User: The target is a YbjN domain-containing protein from unclassified Chloroflexota.

Target sequence: MARIGDWLRELGLDPGPAAVREEVTSWDLFCDSRRRPRVPVTVIAAPGVACVLWVHYAPPLGDAFRRSYRRLLRWNDEFPFVKFALAEDDRPILAAELPLETLDRDRLGEALARLLAVCDLLVDETEGWIWPGGQRPPPPAWPSAGTALIDRYAPGLGELAESPGEGHPPTAR

Starting binder: SEDEEELEAIERRYEKARENGGDSAAMAAVIDALIRFIRRSDDPTLKSRAYRLFLRALRAYFTRSQ

Expert: Every structure, and every gain, loss or lack of change described here, is a computational estimate rather than a measurement.

User: What do p.Arg39Tyr, p.Arg59Trp and p.Gln66Thr do to the binder?

Expert: Predicted affinity is much lower. Arg39, in helix 2, normally forms a salt bridge with target Glu23, which tyrosine cannot do. Arg59, in helix 3, rests on target Trp54, and terminal Gln66 on target His56 and Arg91. The mutant has no reliable pose, so its contacts are unknown.

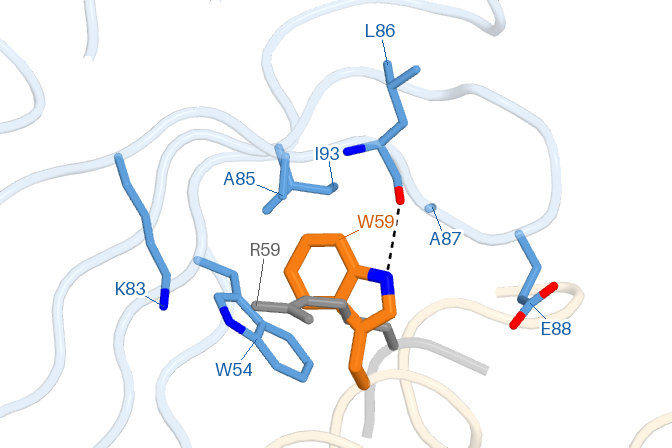
Binder p.Arg59Trp near target Trp54 and Lys83, with the old side chain gray, the new one orange and target residues blue. Only one of the repeated predictions is pictured each time, with dashes for its possible hydrogen bonds; a bond that most other predictions lack is treated as absent in the text.

User: What about p.Ile38Lys with p.Phe62Trp?

Expert: The modelled interaction gets weaker, and the pose is uncertain. Lysine puts a charge where Ile38 touches target Val49. Tryptophan may be too large for the site Phe62 fills against target Ser26, Thr42, Ile44 and Trp54.

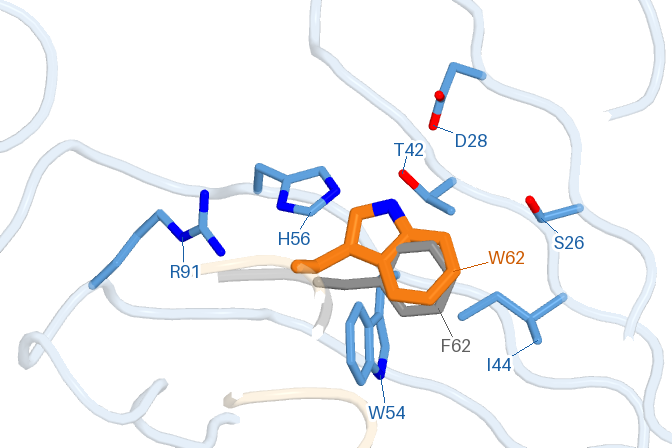
Binder p.Phe62Trp near target Ser26, Thr42, Ile44 and Trp54.

User: And p.Arg39Trp with p.Thr63Val?

Expert: The pair is predicted to be deleterious. No dependable pose emerges, but tryptophan gives up the charge facing target Glu23. Valine removes a hydroxyl from Thr63, which lies against target Ala87 and Asp89.

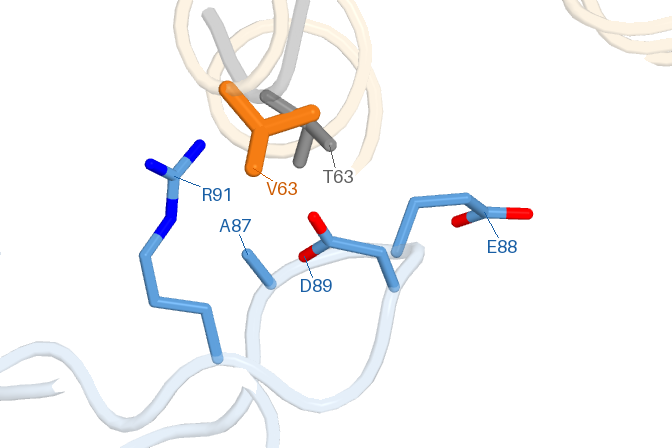
Binder p.Thr63Val near target Ala87, Asp89 and Arg91.

User: How do p.Phe54Val and p.Phe62Leu fare?

Expert: Predicted affinity is lower, with no settled pose. Both shrink aromatic side chains in helix 3, where binder Phe54 covers target Ala46 and Val49 and Phe62 covers the strands around target Ile44. Either could leave a gap.

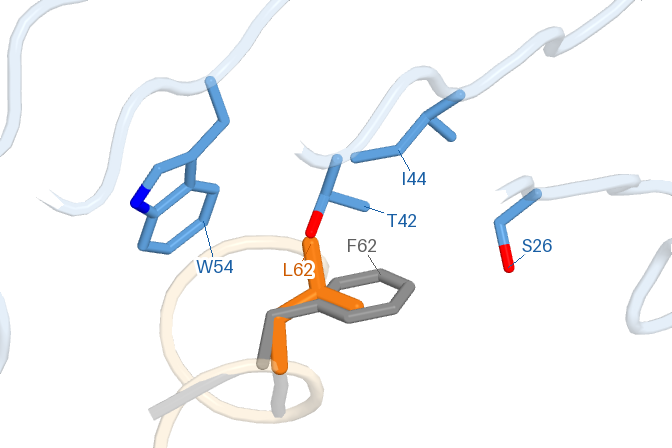
Binder p.Phe62Leu near target Ser26, Thr42, Ile44 and Trp54.

User: What if p.Phe54Val comes with p.Tyr51His?

Expert: That is predicted to be neutral. Both residues still touch target Val49, but contacts with target Ala46, Ala50 and Glu97 go, while binder Leu58 and Phe62 gain target Val24. Since valine is tolerated here, p.Phe62Leu is the likelier problem in the previous design.

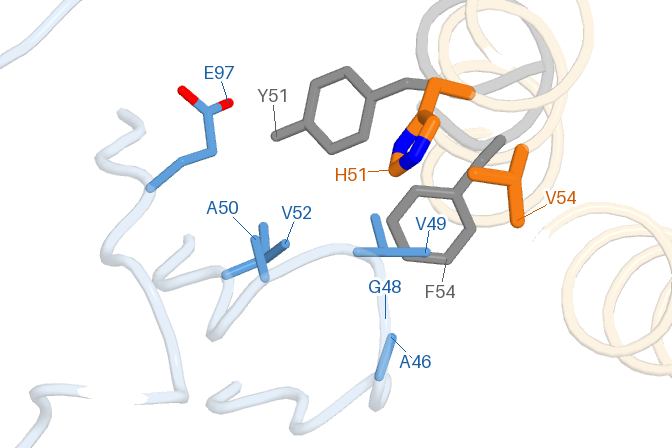
Binder p.Tyr51His and p.Phe54Val near target Ala46, Val49, Ala50 and Glu97.

User: What happens with p.Asp32Met, p.Ile35Met and p.Leu55Gln?

Expert: The modelled interaction gets far weaker. In the starting binder, Asp32 hydrogen-bonds to the target's Glu23 backbone, Ile35 touches target Glu23, Ala46 and Val49, and Leu55 meets target Glu97. Two long methionines might crowd helix 2's contact face, though no trustworthy pose confirms this.

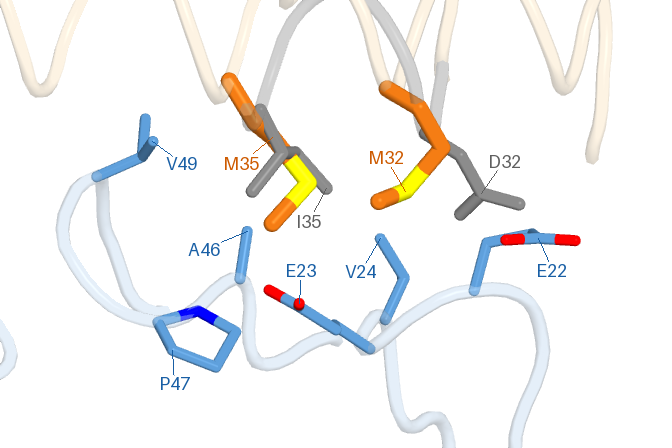
Binder p.Ile35Met and p.Asp32Met near target Glu23, Ala46 and Val49.

User: And p.Ile35Glu with p.Arg59Tyr?

Expert: They are predicted to be strongly deleterious, and the pose is unresolved. Glutamate would bring negative charge beside target Glu23, while tyrosine replaces a flexible chain with a rigid ring against target Trp54.

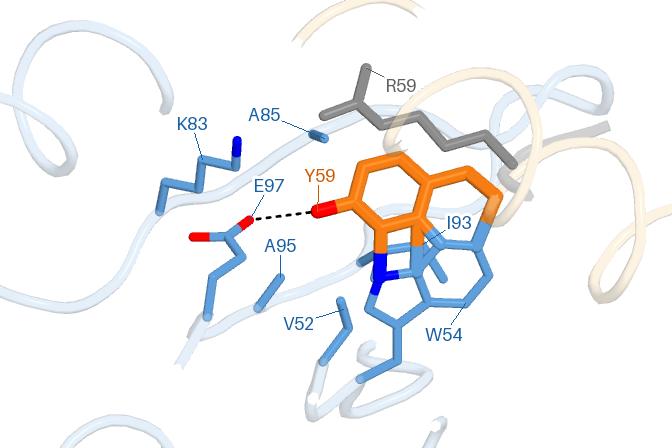
Binder p.Arg59Tyr near target Trp54, Lys83 and Ile93.

User: How about p.Arg18Glu, p.Arg39Gln and p.Asp42Lys?

Expert: Predicted affinity falls, with no clear pose. Arg18, in helix 1, can no longer pair with target Glu88, nor Arg39 with target Glu23, which may explain the drop. Binder Asp42 sits in a loop without lasting target contacts.

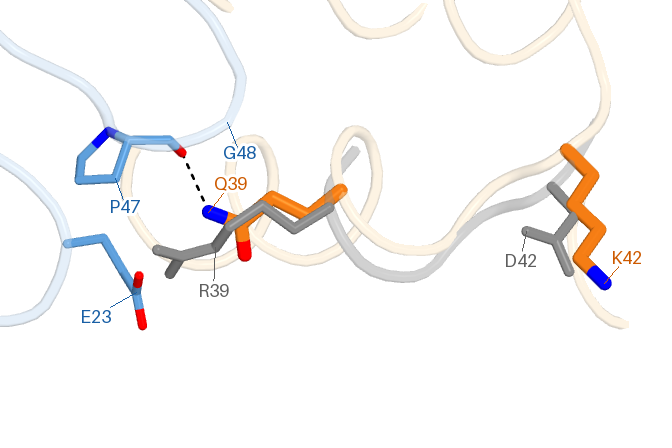
Binder p.Arg39Gln and p.Asp42Lys, with target Glu23, Pro47 and Gly48.

User: What do p.Ala28Ser and p.Arg36Lys do?

Expert: The modelled interaction is about as strong as before. Lysine keeps Arg36's salt bridges to target Glu22 and Glu23, suggesting either positive side chain serves. Serine, like alanine, only grazes target Arg21.

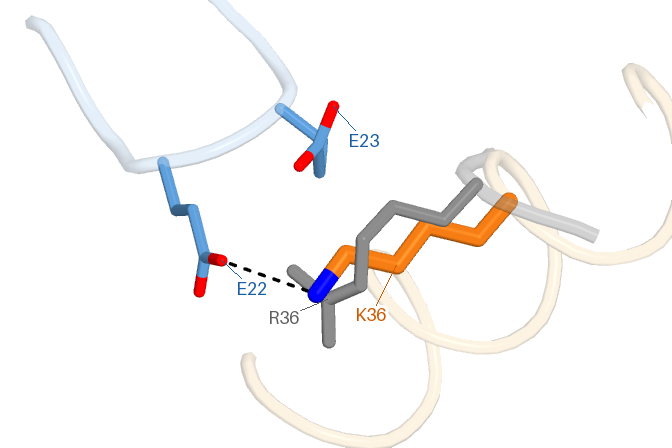
Binder p.Arg36Lys beside target Glu22 and Glu23.

User: And p.Arg18Gln with p.Gln66Met?

Expert: Their predicted effect is neutral. Gln18 trades the salt bridge with target Glu88 for a hydrogen bond, so that charge pair seems dispensable. Met66 keeps target His56 and exchanges target Arg91 for Pro40.

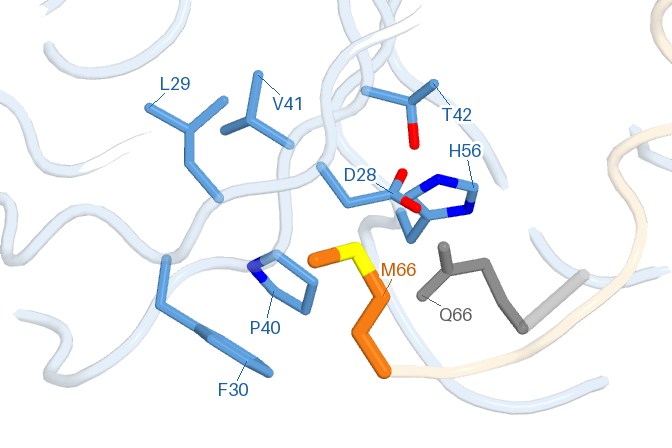
Binder p.Gln66Met near target Pro40 and His56, with the old binder laid onto the new pose.

User: What about p.Arg36Glu and p.Tyr51Asp?

Expert: Predicted affinity is lower. The pose is unreliable, but repulsion is plausible: Glu36 would face target Glu22 and Glu23, and Asp51 replaces a tyrosine that hydrogen-bonds to target Glu97.

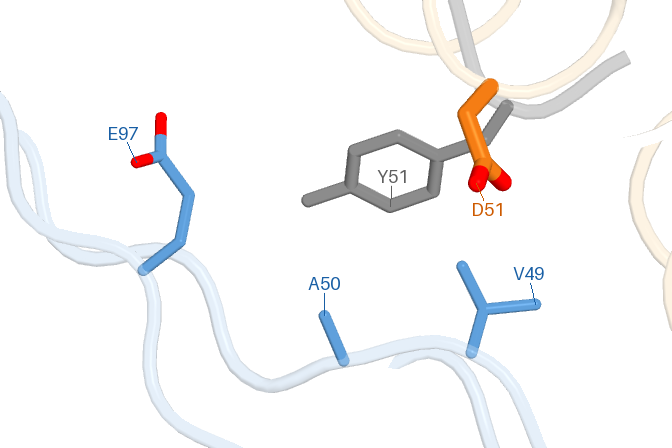
Binder p.Tyr51Asp near target Val49, Ala50 and Glu97.

User: How do p.Arg18Glu, p.Arg36His and p.Phe62Met fare?

Expert: The modelled interaction weakens, leaving no convincing pose. Glu18 could repel target Glu88, the mostly uncharged His36 is a poor partner for the target's glutamates, and Met62 lacks the ring that lies on the target's strands. Their effects cannot be separated.

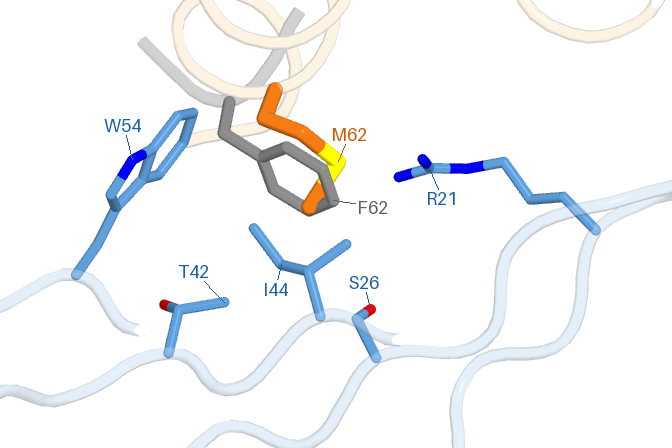
Binder p.Phe62Met near target Ser26, Ile44 and Trp54.

User: And p.Arg18Pro with p.Arg39Gln?

Expert: This design is predicted to be deleterious, and its placement is uncertain. Proline may disrupt helix 1, and glutamine again forfeits the salt bridge to target Glu23. The starting binder remains the current lead.

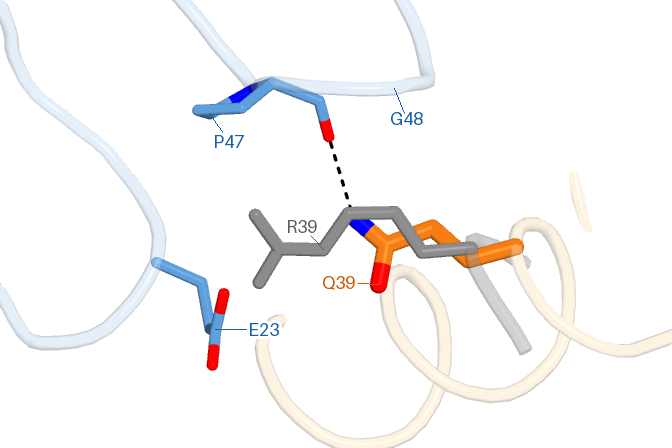
Binder p.Arg39Gln near target Glu23, Pro47 and Gly48.

User: What about p.Leu58Ala with p.Ser65Arg?

Expert: Predicted affinity is higher, making this the current lead. In the terminal loop, Arg65 forms a salt bridge with target Asp28, where serine had no stable contact. Ala58 loses target Ile44 and Val52 but keeps Trp54. The new charge pair may help, or the smaller residue may let helix 3 settle better.

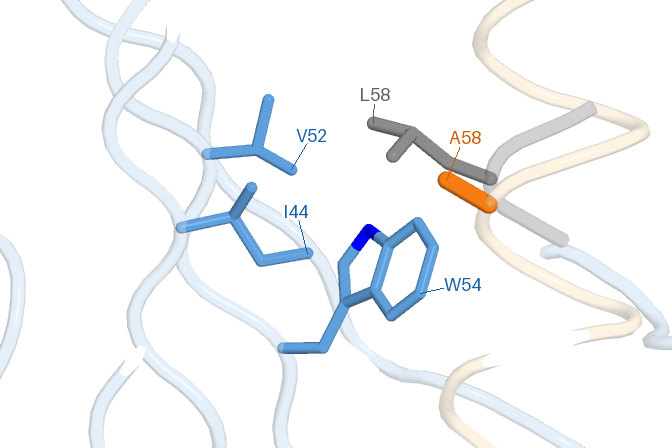
Binder p.Leu58Ala near target Ile44, Val52 and Trp54.

User: On that lead, what do p.Ala28Met, p.Asp32Asn and p.Arg59Lys do?

Expert: The modelled interaction gets much stronger, and all three enter the current lead. Met28 reaches target Val24 as well as Arg21. Asn32 gives up a salt bridge with target Arg21 but sheds the negative charge beside target Glu22, and hydrogen-bonds to the target backbone at Arg21 and Glu23. Lys59 still rests on target Trp54 and Ile93, no longer close to the like charge of target Lys83. Better packing and less repulsion probably both contribute.

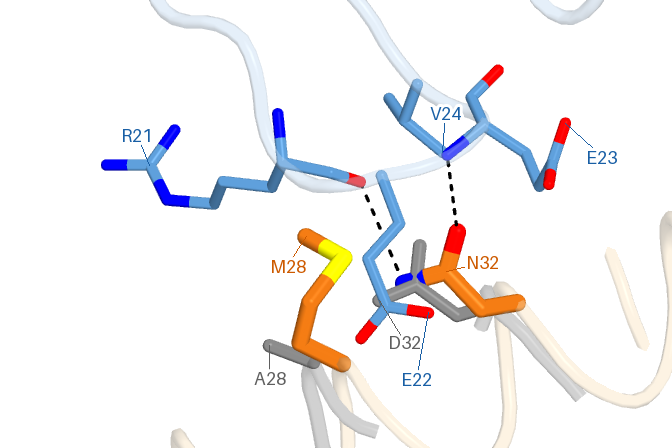
Binder p.Asp32Asn and p.Ala28Met beside target Arg21, Glu22, Glu23 and Val24.

User: And adding p.Ile35Ala and p.Tyr61Phe?

Expert: The pair is predicted to be beneficial and joins the current lead. Ala35 keeps only target Glu23, and Phe61 stays on target Arg21 without tyrosine's hydrogen bond. These losses do not explain the gain, but the binder may sit differently: its Phe54 now reaches target Val24, Lys59 hydrogen-bonds to the target's Leu86 backbone, and Ala60 touches target Glu88.

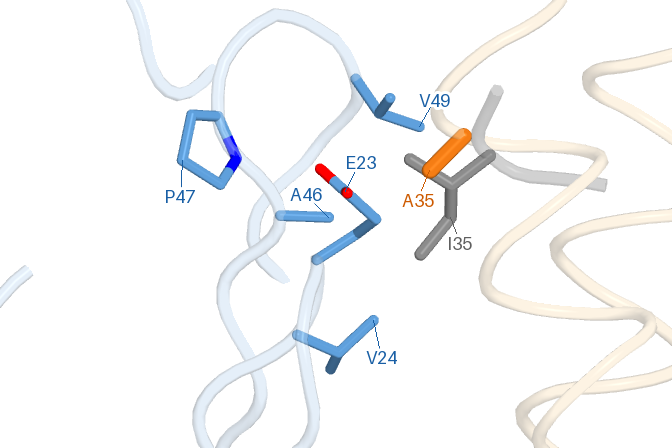
Binder p.Ile35Ala near target Glu23, Ala46 and Val49.

User: What about p.Leu55Gln with p.Arg65His?

Expert: Predicted affinity is lower, so neither is kept. Gln55 gains a hydrogen bond to target Glu97, which leucine only brushes. Arg65 by now merely skims target Asp89 and Arg91, and histidine skims only Arg91. The loss may arise elsewhere, as binder Asn32 and Lys59 lose their bonds to the target's Arg21 and Leu86 backbones.

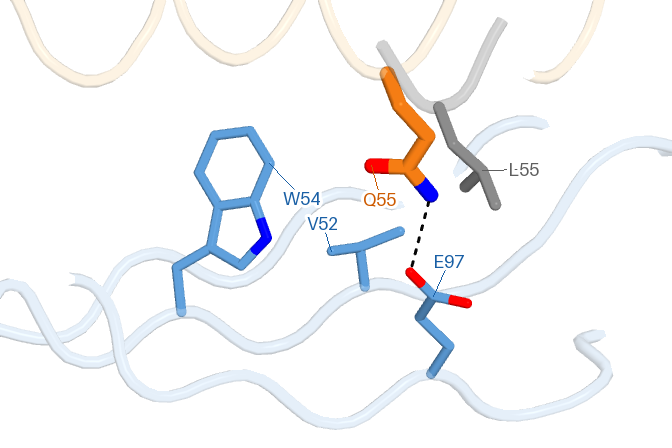
Binder p.Leu55Gln near target Val52, Trp54 and Glu97.

User: Which design is best overall?

Expert: The current lead, with p.Ala28Met, p.Asp32Asn, p.Ile35Ala, p.Leu58Ala, p.Arg59Lys, p.Tyr61Phe and p.Ser65Arg. Its interface is confidently modelled, and its predicted affinity is far higher than the starting binder's.

Final sequence: SEDEEELEAIERRYEKARENGGDSAAMMAVINALARFIRRSDDPTLKSRAYRLFLRAAKAFFTRRQ

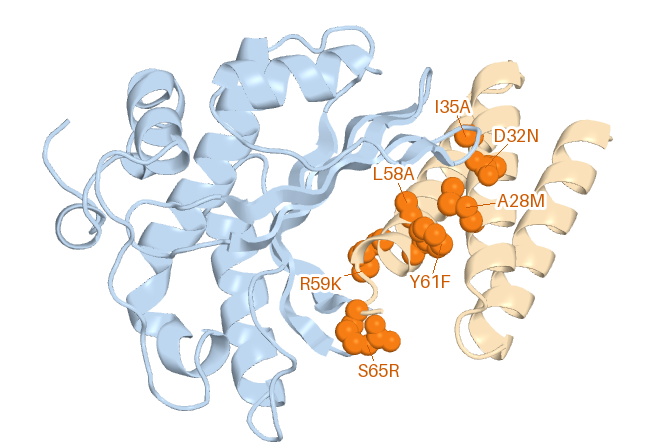
The final complex, with the target pale blue, the binder pale orange and the mutated side chains as orange spheres.

User: What does this target want from a binder?

Expert: The predictions favor an interface carried by helices 2 and 3, though mutations always come in groups, so individual preferences are inferred. Helix 2 does best with positive residues at 36 and 39 facing target Glu22 and Glu23, a neutral hydrogen-bonding residue at 32, methionine at 28 reaching target Val24, and a small residue at 35.

On helix 3, the predictions favor Phe62 against target Val24, Ile44 and Trp54, Lys59 on target Trp54 and Ile93, and Phe61 on target Arg21. Alanine suffices at 58, while binder positions 38, 51 and 54 cover target Val49 with uncharged side chains.

They disfavor acidic residues at 18, 35, 36 and 51, aromatic rings at 59, glutamine at 55, and replacing Arg39 or Phe62.